# Tuning a minibinder, side chain by side chain

The target was the reverse transcriptase zinc-binding domain-containing protein from Glycine subgen. Soja.

Target sequence: MEGAAAVTQEDCFAKLWSIKVPSKIAIFAWRLIRDRLPTRHKLQRRQVQVADTSCPLCRVEEENAGHLFFHCSKIQPLWWEAMSWINLKGAAPLTPKMNFNQHMGLQVDGVRSNRWQCWWLALTWSIWKTRNSIVFSNASFDANKVFEDAIFILWTWLRNYEKGFTEHFNYWSSNIRQSFCTTRGLL

Starting minibinder: MTREERIFQKIYNYLENALDDEDVEELKEDIKFGLGKGFSDEEVYEELTEELTEYLIFKKAVVE

The predicted pose of the binder on its target:
Amino acid sequence: MEGAAAVTQEDCFAKLWSIKVPSKIAIFAWRLIRDRLPTRHKLQRRQVQVADTSCPLCRVEEENAGHLFFHCSKIQPLWWEAMSWINLKGAAPLTPKMNFNQHMGLQVDGVRSNRWQCWWLALTWSIWKTRNSIVFSNASFDANKVFEDAIFILWTWLRNYEKGFTEHFNYWSSNIRQSFCTTRGLL
Amino acid sequence: MTREERIFQKIYNYLENALDDEDVEELKEDIKFGLGKGFSDEEVYEELTEELTEYLIFKKAVVE
């Protein structure tokens, strides 16, 4: 009897390949977990002279992908709220790849794993889009907009790719917590 | 030329050779991922060109 296989780079990429999302999102997530997104820290490490390496959201800590997507004080509350939907607790792993592996391997009874996996992609994408709007378009950070945009884009993916999903957005979004749980639910 | 090489060259030429060697290697890997997942040549070209265009704009904006 063979023991549990160690997680490998191939297992991580195989999981990403199985998630039904648009091509833009899959390529984005691929680049995120490979630490290929052009954060200010990434550019500095690549010998680009960067005058200000601070996070454009909080403007306090260095902008690297782990900070921007998971540890930034402007971002952490979004994850805490979403994790409360499935009664998940714990500190976020240091890197995007470790965070991806943790959430994609989640095996919690009563949780719709495929929807949670898509949620991880929707929220990280929404964070990236808001960061880019701040950097390139002088937008202001709006946590509610980030969250609402992630909820909306998740809904579009469920409508397009999940068999049998026919919920109208306003009805579905008003009860978002229940979307991630089976009938045994998080109570 | 292979599909990968054609897409690479189209992106590289569109960006007017602004990519450095590390950018080039990352781009080649991203093209392989996109085609391996089954995306069309046009999807891979469009998405990576958009991302790299934003990257180059950001890179220029942070250089003094």
């Amino acid at each position: 009897m063979e023991g549990a296989a160690a997680v490998t780079q191939e297992d991580c990429f195989a999981k990403l390949w199985s998630i039904k999302v648009p091509s833009k999102i899959a390529i984005f997530a691929w680049r995120l977990i490979r630490d290929r997104l052009p954060t200010r820290h990434k550019l500095q490490r690549r010998q680009v002279q960067v005058a200000d390496t601070s996070c454009p959201l909080c403007r306090v800590e260095e902008e690297n992908a782990g900070h921007l997507f998971f540890h930034c004080s402007k971002i952490q509350p979004l994850w805490w709220e979403a994790m409360s939907w499935i009664n998940l607790k714990g500190a976020a792993p240091l890197t995007p790849k470790m965070n991806f592996n943790q959430h994609m391997g989640l095996q919690v009874d009563g949780v719709r794993s495929n929807r949670w996996q898509c949620w991880w992609l929707a929220l990280t994408w929404s964070i990236w889009k808001t960061r880019n709007s701040i950097v390139f378009s002088n937008a202001s950070f709006d946590a509610n907009k980030v969250f609402e945009d992630a909820i909306f884009i998740l809904w579009t993916w469920l409508r397009n790719y999940e068999k049998g999903f026919t919920e109208h957005f306003n009805y579905w979004s008003s009860n978002i917590r229940q979307s991630f749980c089976t009938t045994r639910g998080l109570l | 030329m292979t599909r990968e090489e054609r897409i690479f060259q189209k992106i590289y030429n569109y960006l007017e050779n602004a990519l450095d060697d590390e950018d080039v290697e990352e781009l080649k890997e991203d093209i392989k991922f996109g085609l391996g997942k089954g995306f069309s040549d046009e999807e891979v070209y469009e998405e990576l060109t958009e991302e790299l265009t934003e990257y180059l704009i950001f890179k220029k904006a942070v250089v003094e």

All structures here were computer-generated, and all effects on binding were predicted from them rather than measured.

## 1. E50L

Binder E50, in helix 3, formed a salt bridge with target K24. Introduced into this binder, E50L was a predicted setback for binding. The mutant could not be placed reliably on the target, so contacts offered no explanation.

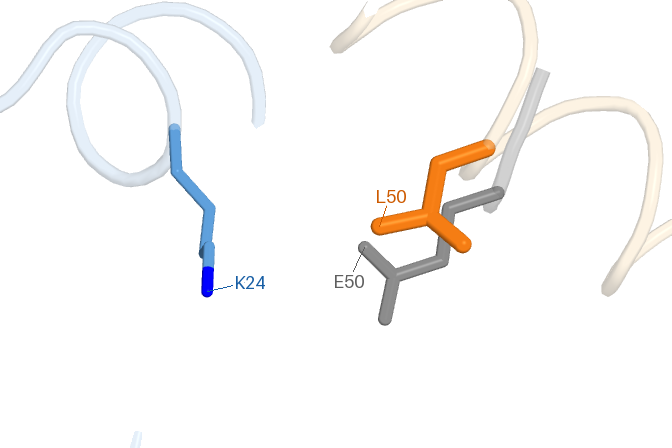
E50L beside target K24, with the old side chain gray, the new one orange and the target blue. Only one of the repeated predictions is pictured each time, with dashes for its possible hydrogen bonds; some don't hold up in repeat predictions, and the text doesn't count them.

## 2. E51M

The neighboring E51 only grazed target R31, W125 and W128. With E51M in place, the binder was expected to bind far better. Methionine settled against target K24, I27 and F28, probably filling a largely nonpolar site that suited glutamate poorly. This mutant became the baseline.

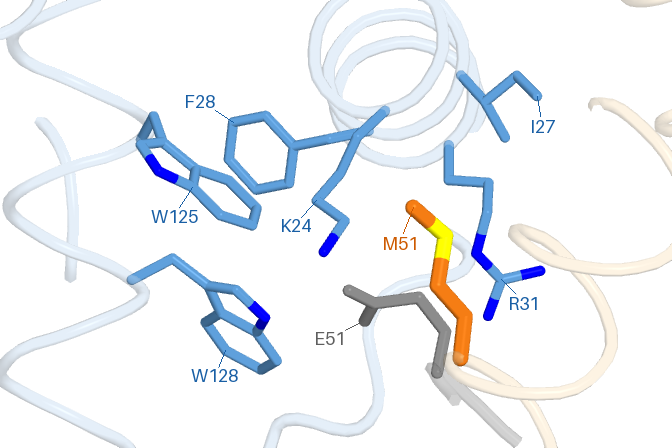
E51M among target K24, I27, F28, R31, W125 and W128.

## 3. E22K

In helix 2, binder E22 made a salt bridge with target R46. The predicted outcome of E22K was a large loss of affinity. Lysine still touched R46, likely turning attraction into repulsion, and binder E43 and L48 lost contact with target S23 and I27.

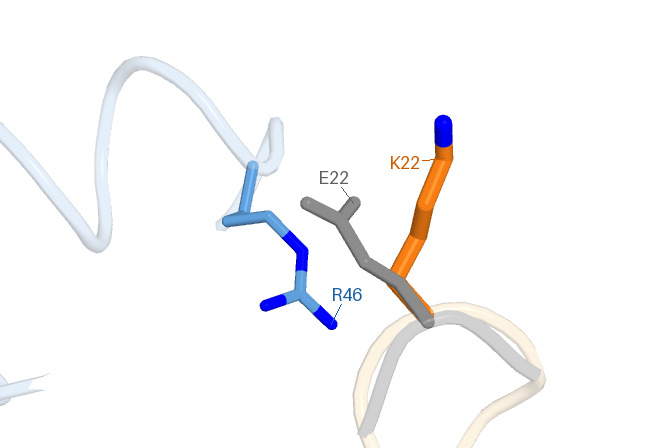
E22K beside target R46.

## 4. Y55D

Binder Y55, in helix 3, rested against target P38 and L43. Modeling suggested that, upon Y55D, the binder gained affinity. Aspartate kept the P38 contact and added a salt bridge to target R31, which apparently outweighed losing the ring. Y55D joined E51M in the baseline.

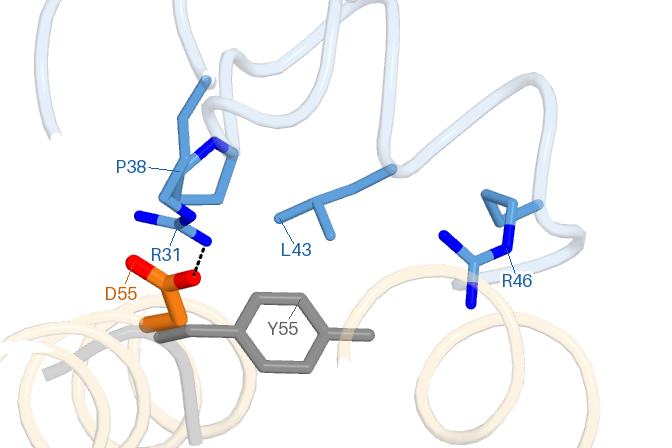
Y55D with target R31, P38, L43 and R46.

## 5. D23E

Binder D23, in helix 2, also paired with target R46. D23E was predicted to be a neutral change for binding. Glutamate touched R46 without a salt bridge, perhaps tolerated because binder D20 and E22 still engaged that arginine. The baseline kept D23.

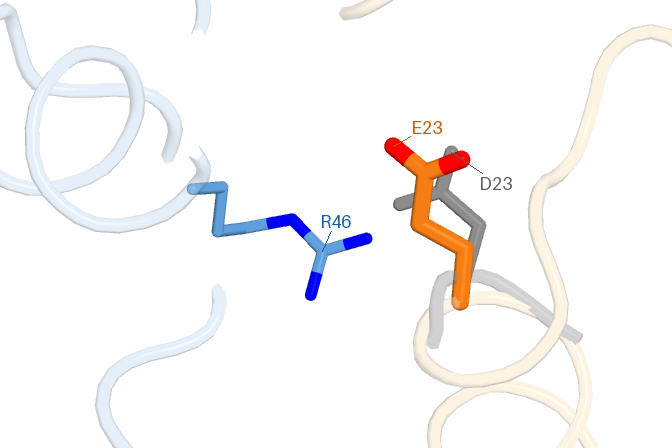
D23E beside target R46.

## 6. V63S

At the end of helix 3, binder V63 just brushed target V48 and Q49. With V63S in place, modeled binding was about the same. Serine was equally peripheral, suggesting that the position contributed little, although binder F39 lost contact with target I27. The baseline was unchanged.

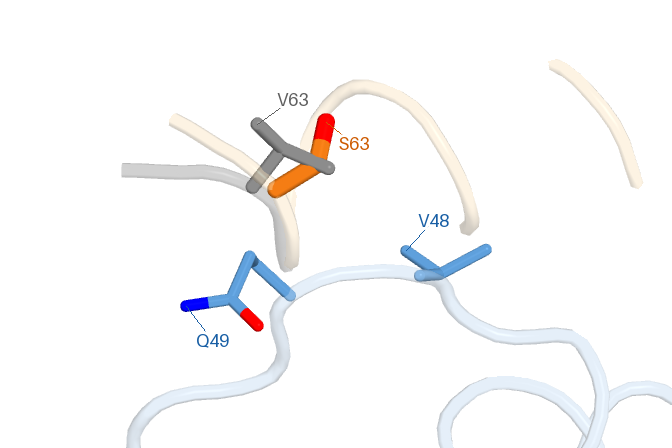
V63S near target V48 and Q49.

## 7. D30Q

Binder D30, in helix 2, hydrogen-bonded to target W30 and formed salt bridges with R31 and R36. For D30Q, the prediction was a loss of affinity. Glutamine still touched W30 and hydrogen-bonded to R31, but a neutral amide probably could not replace the charge pairing. The bridge from binder E26 to target R46 also disappeared.

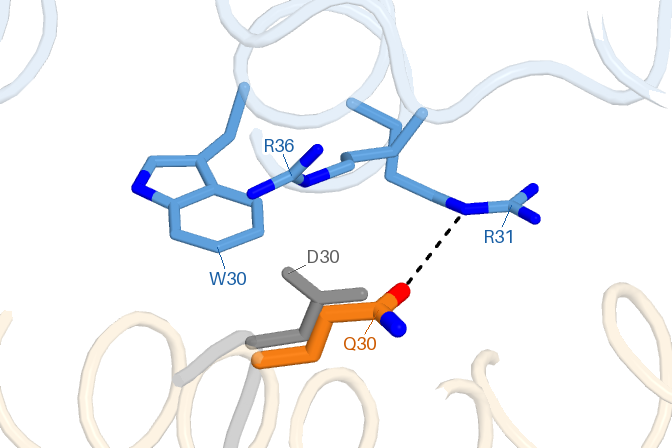
D30Q with target W30, R31 and R36.

## 8. E26Q, E29A, M51N and I57F

Binder E26 paired with target K42 and R46, and E29 with target R34 and R36. Binder M51 lay against target K24, I27, F28 and R31, and I57 against target F136. Modeling suggested that, with all four replaced, the binder lost much affinity. No dependable binding arrangement emerged. Removing acids and making position 51 polar may both have hurt, but no replacement could be singled out.

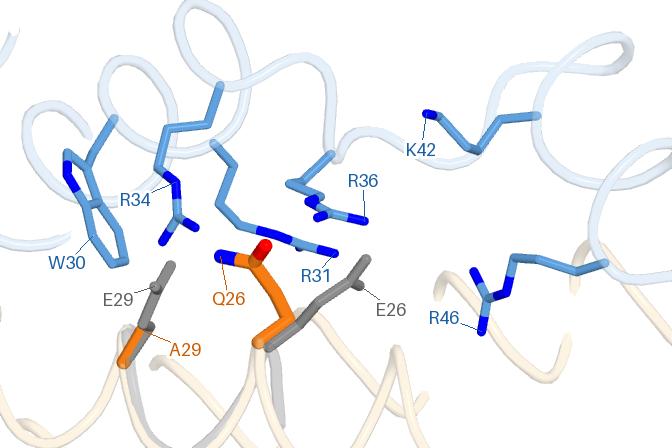
E26Q and E29A with target W30, R31, R34, R36, K42 and R46.

## 9. E47M

Binder E47, in helix 3, touched target I27 and formed a salt bridge with K24. Introduced into the baseline, E47M was a major predicted setback. Methionine contacted target S23, K24 and I27, but likely could not make up for the missing charge. Binder K37 also lost a hydrogen bond to the backbone of target I19.

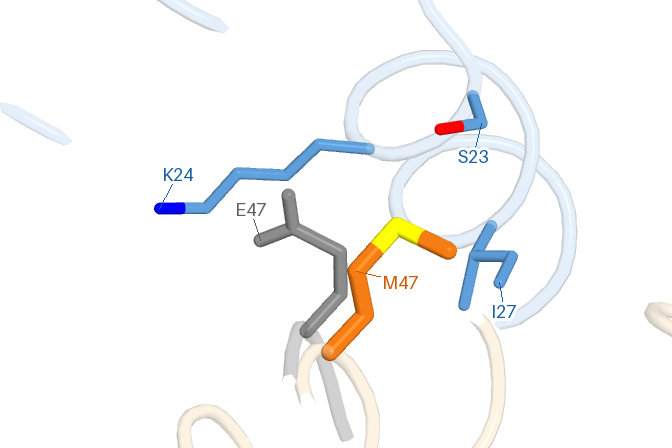
E47M with target S23, K24 and I27.

## 10. E47K

This replacement reversed the charge that paired with target K24. With E47K in place, the binder was expected to bind far worse. Lysine stayed against target K24 and I27, but the salt bridge was gone, as again was the bond to target I19. Together with E47M, this suggested that the site favored an acid.

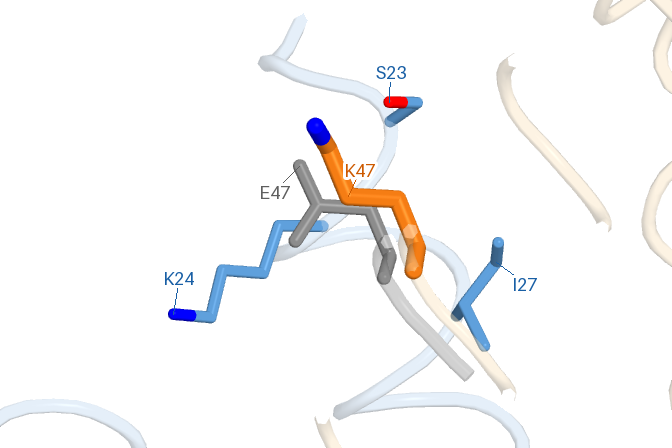
E47K with target S23, K24 and I27.

## 11. D55T

Binder D55 bridged to target R31 and touched P38. The predicted outcome of D55T was weaker binding. Threonine kept only the P38 contact, and binder K59 now sat near the like-charged target R46. As with the original tyrosine, the likely shortcoming was having no negative charge for R31.

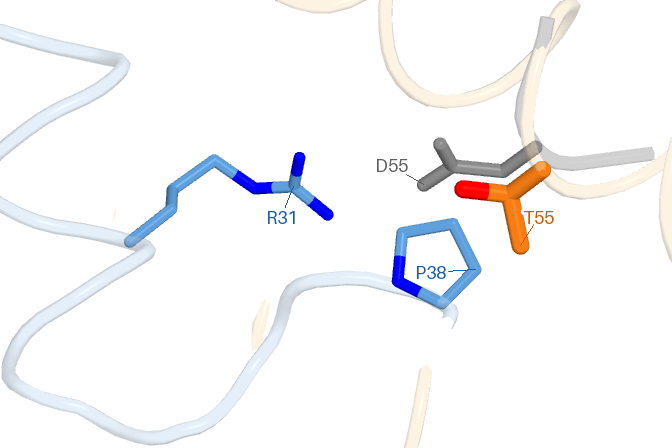
D55T with target R31 and P38.

## 12. E22Y, M51W, V63F and E64V

Binder E22 paired with target R46, and M51 occupied the patch around target I27 and F28. Binder V63 skimmed target V48 and Q49, while E64 touched target A51. Modeling suggested that these replacements together cost a great deal of affinity.

Tyrosine hydrogen-bonded to target R36, and tryptophan left K24 and I27 to reach target L37, W125 and W128. Neither new terminal residue held a contact. The lost bridges from binder E22 and E26 to target R46 may have mattered, though the individual effects could not be separated.

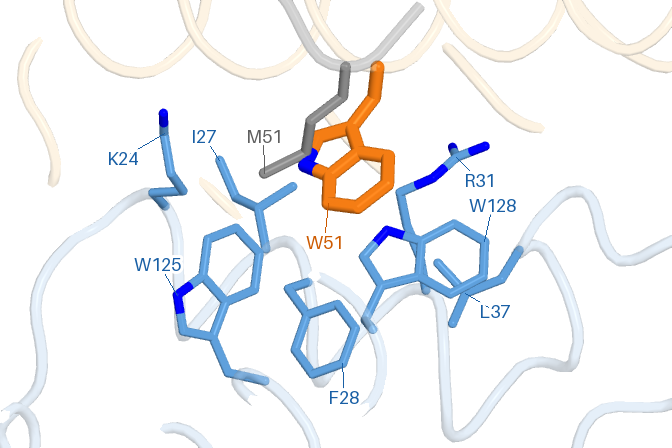
M51W among target K24, I27, F28, R31, L37, W125 and W128.

## 13. E50D

Binder E50 still paired with target K24. Shortening it through E50D was neutral for predicted binding, and the baseline kept glutamate. Aspartate made no lasting target contact, so the salt bridge itself seemed dispensable. Since leucine had fared worse, a polar or acidic character may have mattered more.

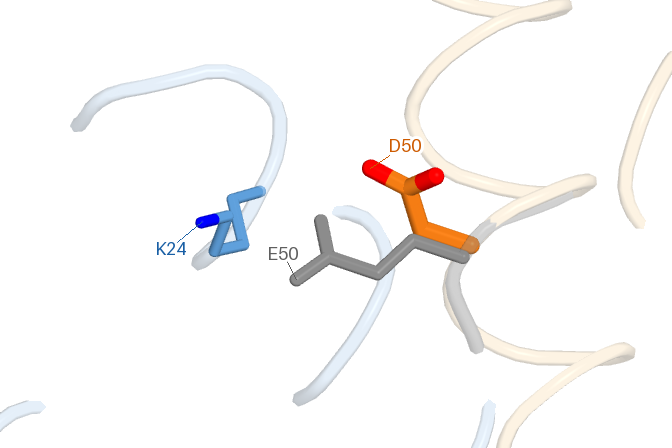
E50D near target K24.

## 14. F58A

Binder F58, in helix 3, nestled among target P38, R40, L43, R131, V135 and F136. With F58A in place, modeled binding was far weaker. Alanine reached only F136, which binder I57 no longer touched. Removing the ring probably left a pocket unfilled.

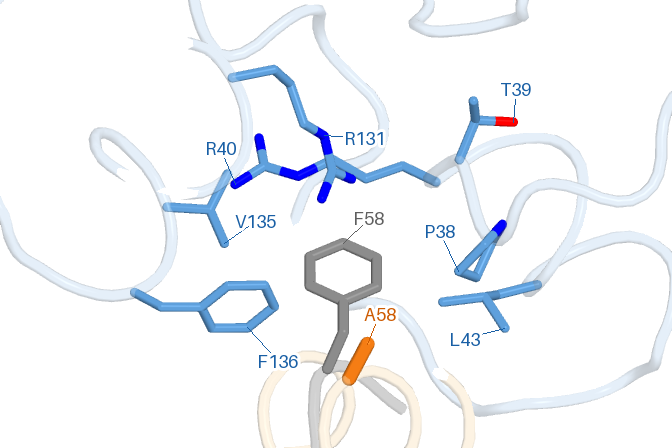
F58A among target P38, R40, L43, R131, V135 and F136.

## 15. F33L

Binder F33, in helix 2, lay against target L16, W17, A26, I27 and W30. For F33L, the prediction was a steep drop in affinity. Leucine touched only target F13 and W30, and nearby binder D30 and K37 lost contacts too. Hydrophobicity alone apparently could not substitute for a broad, flat ring.

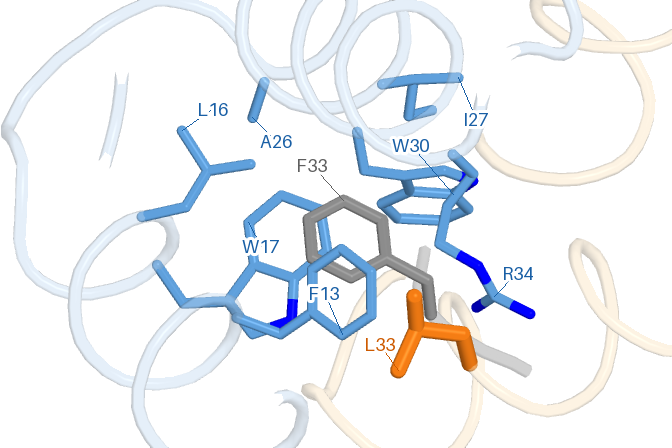
F33L among target F13, L16, W17, A26, I27 and W30.

## 16. F58H

This replacement put a smaller, polar ring where binder F58 filled the pocket around target P38 and F136. Modeling suggested that, upon F58H, affinity fell sharply. Histidine hydrogen-bonded to target R131 and touched P38, W128 and F136, but gave up R40, L43 and V135. The new bond likely did not repay the lost nonpolar contact.

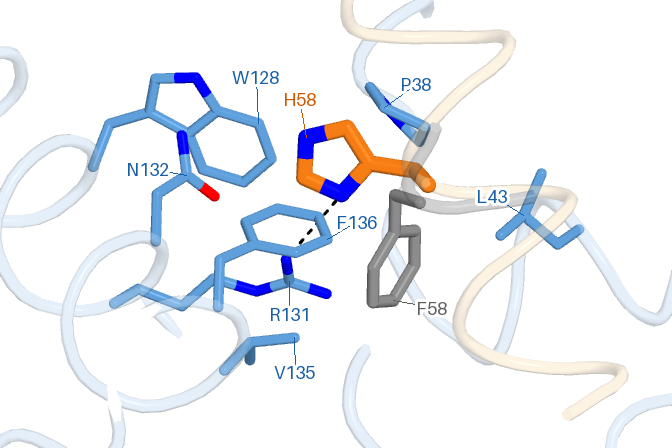
F58H among target P38, L43, W128, R131, V135 and F136.

## 17. E26Y, F33I, G36I and D55W

Binder E26 paired with target K42 and R46, and D55 with target R31. Binder F33 covered the patch around target W30, while G36 had no consistent partner. Introduced together, these replacements were a severe predicted setback. The complex could not be modeled with confidence, leaving the cause open, although other replacements of F33 and D55 had already fared poorly alone.

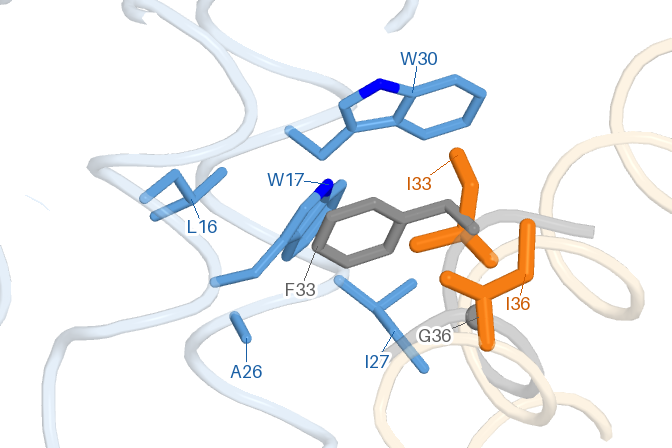
F33I and G36I with target L16, W17, A26, I27 and W30.

## 18. K37M, E47D, T49S and V63S

Binder K37, in helix 2, hydrogen-bonded to the backbone of target W17 and I19, and binder E47 paired with target K24. Binder T49 had no regular contact, and V63 only a marginal one. With all four replacements in place, the binder was expected to bind better, and it became the baseline.

Methionine lay against the hydrophobic target residues F13, L16 and W17. Aspartate kept the negative charge, trading the salt bridge for hydrogen bonds to target S23 and the K24 backbone. The serines made little or no contact, and V63S alone had been neutral. K37M and E47D were therefore plausible contributors, but neither was tested alone.

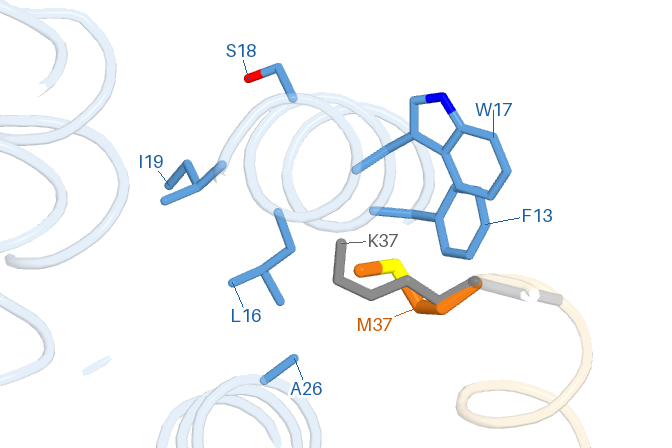
K37M with target F13, L16, W17, S18, I19 and A26.

## What this target wants from a binder

The best design carried K37M, E47D, T49S, E51M, Y55D and V63S. It had a confidently modeled interface and was predicted to bind far better than the start.

Final sequence: MTREERIFQKIYNYLENALDDEDVEELKEDIKFGLGMGFSDEEVYEDLSEMLTEDLIFKKAVSE

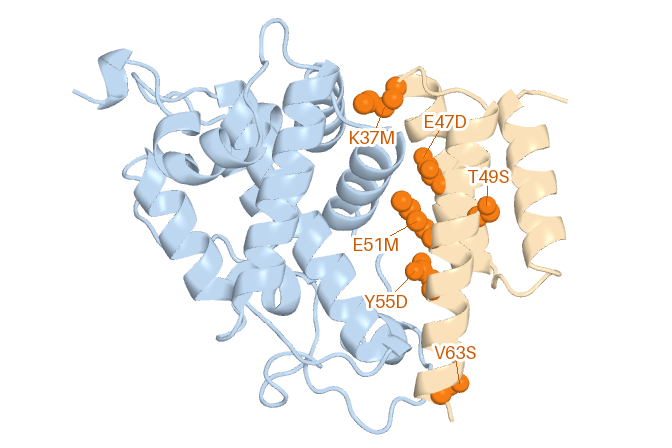
The final complex, with the target pale blue, the binder pale orange and the side chains that differ from the start as orange spheres.

The predictions favored well-fitted hydrophobic anchors: binder F33 against target L16, I27 and W30, binder F58 in the pocket around target P38 and F136, and binder M51 beside target I27 and F28. Methionine at binder position 37 may have added another.

Around these, they favored acids facing the target's positive charges. The clearest cases were binder E22 opposite target R46, D30 opposite target R31 and R36, D55 opposite target R31, and either acid at position 47 near target K24. Binder positions 23 and 50 tolerated swapping one acid for the other, and position 63 accepted serine.

The changes to avoid, by these predictions, were shrinking either phenylalanine anchor, making position 58 polar, putting leucine at position 50, and neutralizing or reversing the key acids.